The target is a bacterial PadR-family transcription regulator, with this sequence: MGRTASSGALTESIFYILLRLHRPAHGYALMKDIAQMTDGRVNLGAGSLYGALDTLQKKGWISALEEFPQDRKIEYVITDIGKQYFEKEILRLRELLQNAEKVKETENENDR

The starting design is an 80-residue helical minibinder: SELEEQIEQDLFSMSDQLIYLKKLVKKGMNRESYREVKKYLRKFKRLYRRFKRQGAPEDALRQARKLIRGVKKLLRKFNQ

This is the structural model for those sequences.
Amino acid sequence: MGRTASSGALTESIFYILLRLHRPAHGYALMKDIAQMTDGRVNLGAGSLYGALDTLQKKGWISALEEFPQDRKIEYVITDIGKQYFEKEILRLRELLQNAEKVKETENENDR
Amino acid sequence: SELEEQIEQDLFSMSDQLIYLKKLVKKGMNRESYREVKKYLRKFKRLYRRFKRQGAPEDALRQARKLIRGVKKLLRKFNQ
């Protein structure tokens, strides 16, 4: 589910695509780097990855670099708009983490 | 597996090549772009047949077929 809007939540795939595209990358490198960053947990196939890249371009969150010699791969990079949505997700995740840690602290105190 | 990894790498390469063809056709529908689209359609069909012989997973075969349909769609633009 590639929803990004009403709750502000990004899917995990979109999060890692935007994260990695803070620096330019072509699709295969993007897939490999995300898999490495997540110890194989997030492994995007060509269909899923290029579908997501198309969606993100249409939203204006990433752009394709316009150099396209016949033999070179298309590189993508996050836009300023994409960075704004990425930063919103970081804030959301910090809030989630902080609240989860409060509950864990309460449980550890009760276990003593 | 090494075989599944190679098939996936081929699918990524095919995906980039379809995007290249789309840009080529957008720049101009002429004899050169027509020949390029036909050349890659033949290449994609060859790769699909190889994937089948190698026992590729169904999702890989489905993606290859989708890419072939994308090239055929470009080719149809020249028939107007």

The site combines the target's helical residues Gly27, Tyr28, Met31, Ala46, Gly47, Leu49 and Tyr50 with neighbouring Gly45 and a loop running from Glu66 to Ile74. The binder lays its first helix across this surface, with Glu8, Gln9, Phe12, Ser15 and Asp16 toward the helical part and Ile19, Tyr20 and Lys23 toward the loop. Its third helix adds Gln63.

All structures and effects described here are computational predictions for the interface, and none is measured. Each variant is built on and compared with the parent sequence, meaning the best design up to that point.

Following Phe12Val and Leu47Met, how does the binder compare with the parent sequence? It is predicted to bind worse. The binder's Phe12 nestles among the target's Gly27, Tyr28, Met31, Gly45, Ala46, Leu49 and Tyr50. The shorter valine no longer reaches Gly45 or Leu49, although binder Glu8 picks up target Met31. Position 47, in the binder's second helix, makes no lasting contact either way. Poorer filling of the pocket is a plausible cause, but the paired replacements cannot be separated.

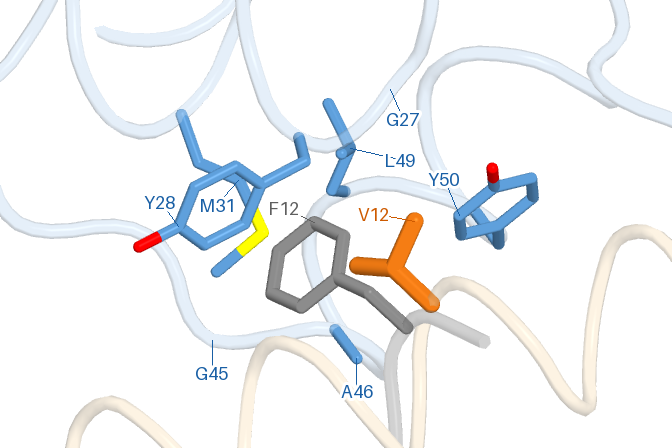
Phe12Val, with the old side chain in gray, the new one in orange and target residues, including Tyr28, Met31, Leu49 and Tyr50, in blue. Throughout, dashed lines are the polar contacts of just the one model drawn; the text follows the consensus of the predictions, so the two can differ.

Is the Leu11Met variant expected to bind the target worse? Yes, worse. Leucine and methionine at this first-helix position both only graze the target's Ala46. Elsewhere, the binder's Glu8 loses its hydrogen bond to the Ala46 backbone, and its Gln63 leaves target Gly47. The effect may therefore be indirect, through how the binder sits.

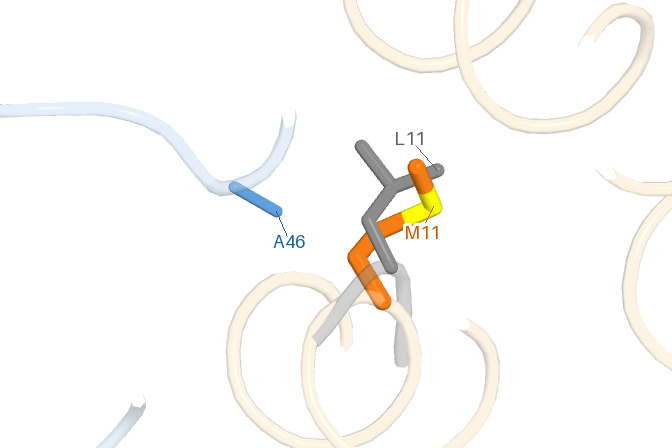
Leu11Met beside the target's Ala46.

If you tried Phe12Trp, what outcome for binding would you anticipate? The prediction is a large decline. The snug contacts of phenylalanine give way to a complex that cannot be modelled with confidence. Tryptophan is also aromatic, but its larger double ring may not fit between the target's Tyr28, Met31 and Tyr50.

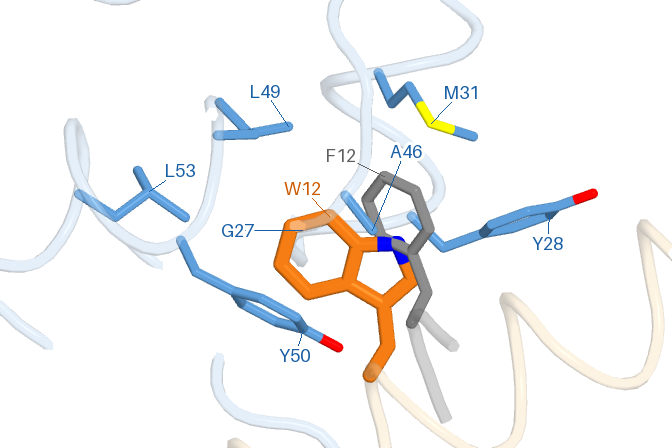
Phe12Trp with the target's Tyr28, Met31, Tyr50 and Leu53.

Do Glu5Tyr and Tyr20Leu together make this a weaker binder in the model? Yes, a weaker one. The binder's Glu5 brushes target Tyr28 and Lys32, whereas tyrosine there finds no stable partner. Its Tyr20 rests against Phe68 and Gln70 in the target loop and hydrogen-bonds to Gln70. Leucine, lacking both ring and hydroxyl, meets Glu67, Arg72 and Ile74 instead. Either replacement could be responsible.

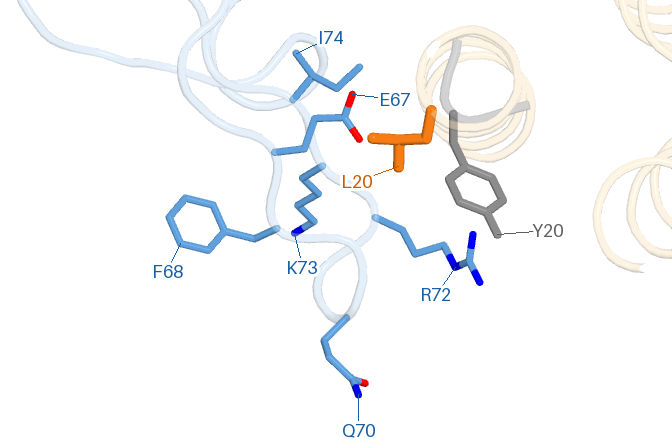
Tyr20Leu with the target's Glu67, Phe68, Gln70, Arg72 and Ile74.

Could Phe12Ala give the binder a tighter hold on the target? No, the predicted hold is far looser, and no reliable binding arrangement emerges. Alanine keeps only a methyl group where the ring was, presumably leaving the pocket between the target's Met31 and Tyr50 mostly empty.

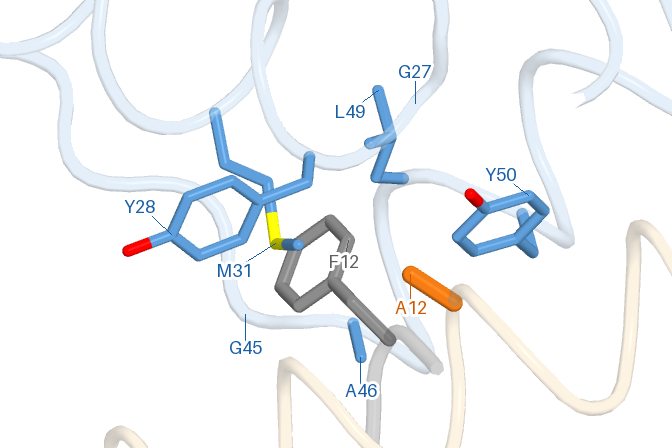
Phe12Ala with the target's Gly27, Tyr28, Met31, Leu49 and Tyr50.

How does binding compare with that of the parent sequence after Leu11Tyr? It is computed to be worse. Tyrosine gives up leucine's light touch on target Ala46. The binder's Glu8 trades its hydrogen bond to Ala46 for packing against target Tyr28 and Met31, and its Asp16 gains a hydrogen bond to the backbone of target Ile74. However, binder Phe12 and Gln63 lose the target's Gly45 and Gly47, respectively. As with methionine, replacing Leu11 seems to unsettle its neighbours.

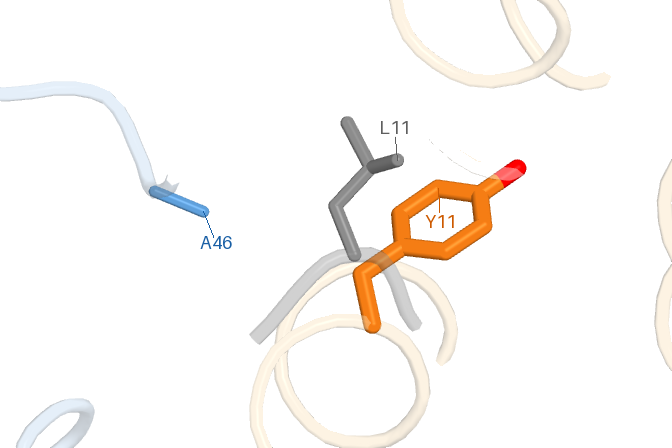
Leu11Tyr near the target's Ala46.

Is the variant carrying Glu5Asp and Phe12Leu going to bind worse? Yes, much worse, by prediction. Aspartate at position 5 only skims the target's Lys32. Leucine at position 12 keeps target Tyr28, Met31 and Ala46 but loses Gly27, Gly45, Leu49 and Tyr50. New contacts from binder Leu11 to target Ala46, and from binder Asp16 to the Ile74 backbone, do not compensate. The missing ring is the likelier cause, though this pair alone cannot establish that.

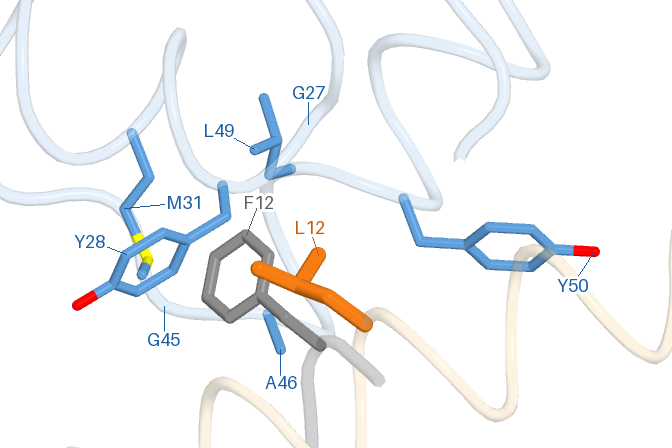
Phe12Leu with the target's Gly27, Tyr28, Met31, Ala46, Leu49 and Tyr50.

What would you anticipate from Asp16Tyr? A decline in predicted binding. The binder's Asp16 hydrogen-bonds to target Tyr50. Tyrosine instead leans on the target's Tyr50 and Leu53 and hydrogen-bonds to its Tyr76, which looks promising locally. But the whole binder shifts: Phe12 loses target Gly45 and Tyr50, and Glu8 loses its bond to the Ala46 backbone. Making room for the bulky ring apparently costs more than it brings.

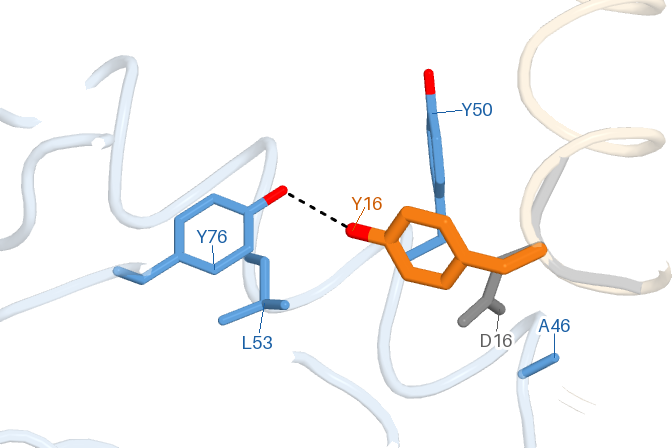
Asp16Tyr, with the old binder laid onto the new pose, beside the target's Ala46, Tyr50, Leu53 and Tyr76.

Does Phe12Glu make the binder weaker? Yes, it is predicted to be far weaker, with no dependable placement on the target. A charged carboxylate replaces a ring surrounded by largely nonpolar groups, and burying that charge would probably be costly.

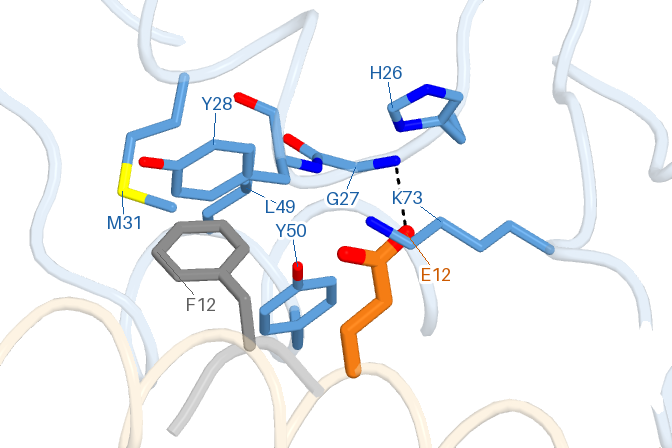
Phe12Glu with the target's His26, Tyr28, Met31, Tyr50 and Lys73.

Could Phe12Met tighten the hold? No, the computed hold is much looser, and the binder's position is again uncertain. Methionine is hydrophobic and flexible but offers no flat face, which suggests that the pocket selects for shape as well as oiliness.

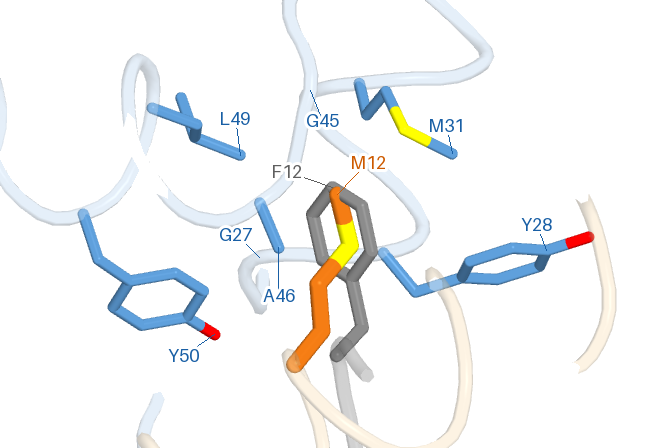
Phe12Met with the target's Gly27, Tyr28, Met31, Leu49 and Tyr50.

Following Glu8Ile, how does the binder compare with the parent sequence? It is predicted to bind comparably. Glutamate lies against the target's Gly45 and hydrogen-bonds to the Ala46 backbone, while isoleucine only grazes target Tyr28 and Met31. That hydrogen bond thus appears dispensable, and its loss is unlikely to explain the earlier declines by itself. With no gain, Glu8 stays.

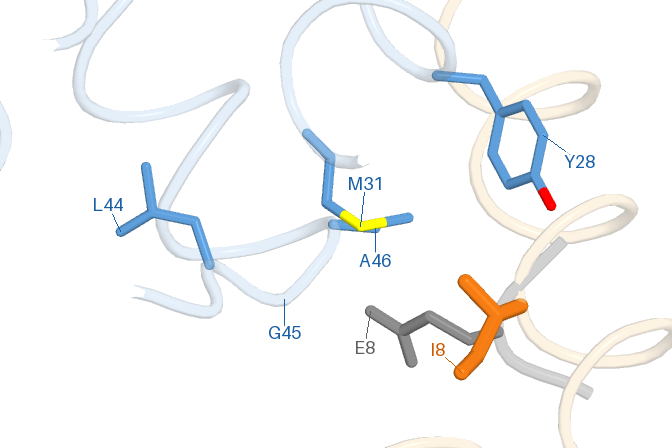
Glu8Ile with the target's Tyr28, Met31, Gly45 and Ala46.

Is the variant with Tyr20His and Glu36Asp expected to bind worse? No, about equally. Histidine gives up tyrosine's contacts with target Phe68 and Gln70 and settles against Ile74. In the binder's second helix, shortening Glu36 removes a faint contact with Gln70. A smaller ring may serve adequately at position 20, although the replacements could offset each other. Neither is kept.

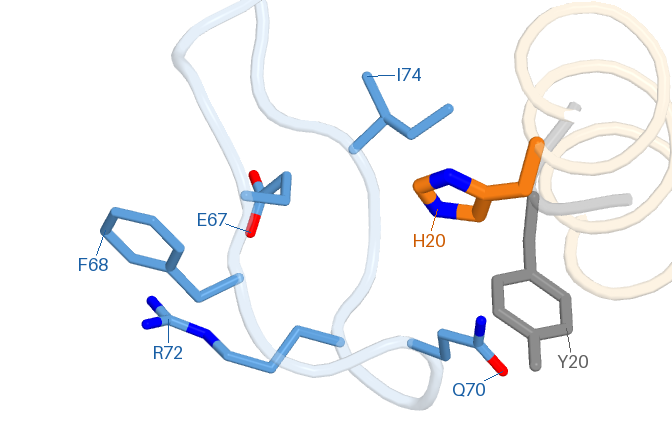
Tyr20His with the target's Phe68, Gln70, Arg72 and Ile74.

If you tried Tyr20Glu, what would you expect for binding? The model gives a decline. Glutamate loses the packing on target Phe68 and the hydrogen bond to Gln70, and makes only glancing contact with Arg72 and Ile74. It forms no salt bridge despite the nearby arginine. Together with the leucine and histidine variants, this suggests that a ring suits this part of the loop.

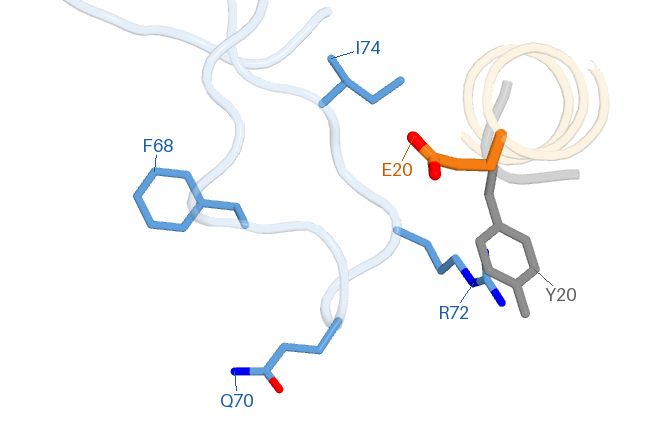
Tyr20Glu with the target's Phe68, Gln70, Arg72 and Ile74.

Does Phe12Leu on its own make this a weaker binder? Yes, far weaker in the prediction, with no trustworthy pose. Leucine alone is thus enough for a decline like the one seen alongside Glu5Asp, probably because it cannot reproduce the ring's fit. Side-chain size is not the whole story, since the variant with the smaller valine suffered less, a difference the contacts leave unexplained.

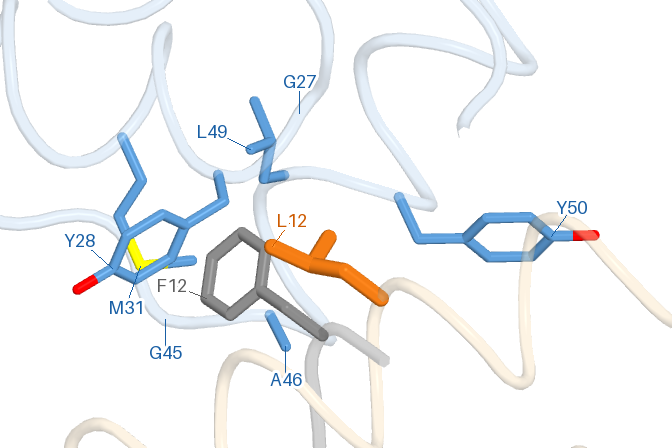
Phe12Leu with the target's Gly27, Tyr28, Met31, Leu49 and Tyr50.

Could Gln63Tyr give the binder a tighter hold? Yes, a tighter hold is predicted. From the binder's third helix, glutamine rests on target Gly47, while tyrosine covers both Gly47 and Ala46. Glycine and alanine leave the helix surface exposed, so a flat ring can plausibly lie close against it. This variant becomes the parent sequence.

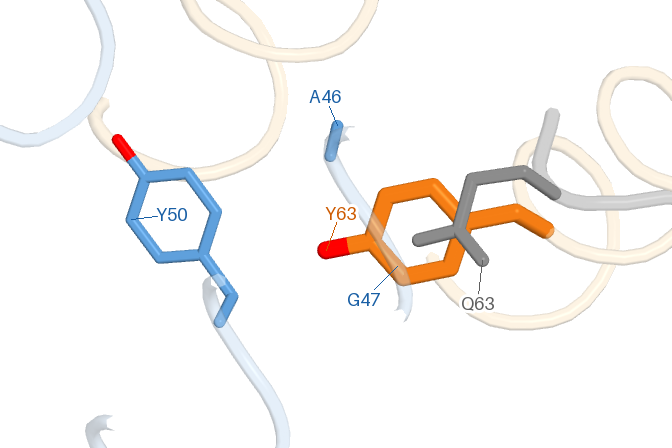
Gln63Tyr with the target's Ala46, Gly47 and Tyr50.

After Ser15Thr and Tyr40Asp, how does the binder compare with the parent sequence? It is computed to bind better. Threonine keeps serine's contact with target Tyr50 and adds a methyl group. In the binder's second helix, Tyr40 hydrogen-bonds to target Arg72 in the parent sequence, and aspartate turns this into a salt bridge. Binder Glu36 now pairs with the same arginine, while Glu8 loses its bond to the Ala46 backbone. Charge pairing and closer packing could both contribute, so neither replacement can take the credit alone. Both are carried forward.

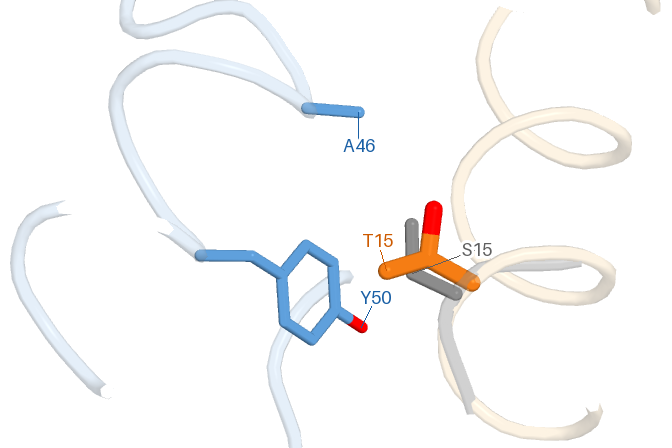
Ser15Thr with the target's Ala46 and Tyr50.

Is the Gln17Ala variant going to bind the target worse? No, it is predicted to bind better. Glutamine and alanine at this first-helix position both make only marginal contact with target Arg72, so the contacts do not explain the gain. Alanine favors helix formation and might steady this stretch of the binder. The replacement is kept.

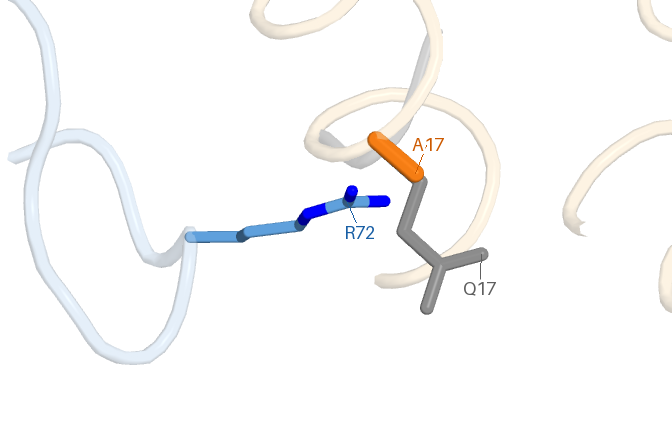
Gln17Ala beside the target's Arg72.

The best design overall carries Ser15Thr, Gln17Ala, Tyr40Asp and Gln63Tyr. It is predicted to bind far better than the starting design, and its interface is modelled with confidence. Its sequence is: SELEEQIEQDLFSMTDALIYLKKLVKKGMNRESYREVKKDLRKFKRLYRRFKRQGAPEDALRYARKLIRGVKKLLRKFNQ

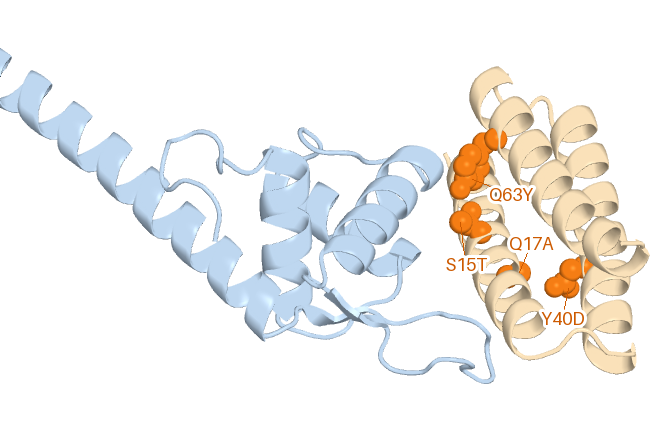
The final complex, with the target in pale blue, the binder in pale orange and the side chains that differ from the start as orange spheres.

For this target, the predictions favor above all a phenylalanine at binder position 12, seated in the pocket lined by the target's Gly27, Tyr28, Met31, Gly45, Ala46, Leu49 and Tyr50. Around target Tyr50, they favor compact polar side chains, Thr15 and the hydrogen-bonding Asp16, with hydrophobic Ile19 reaching across to target Ile74. A tyrosine at binder position 63 suits the flat patch at the target's Ala46 and Gly47.

Along the target loop, the models favor a ring at binder position 20. In the final design, Tyr20 meets the target's Phe68, Pro69 and Arg72, and the binder's Lys23, Leu24 and Lys27 also gather around Phe68. Acidic side chains at binder positions 36 and 40 complement target Arg72, and alanine is preferred to glutamine at 17. Position 8 appears more tolerant, accepting isoleucine as readily as glutamate.

The predictions argue against replacing Phe12 with anything tried here, whether smaller, larger, more flexible or charged. They also disfavor tyrosine at 16, glutamate at 20, and methionine or tyrosine in place of Leu11, even though that leucine hardly touches the target.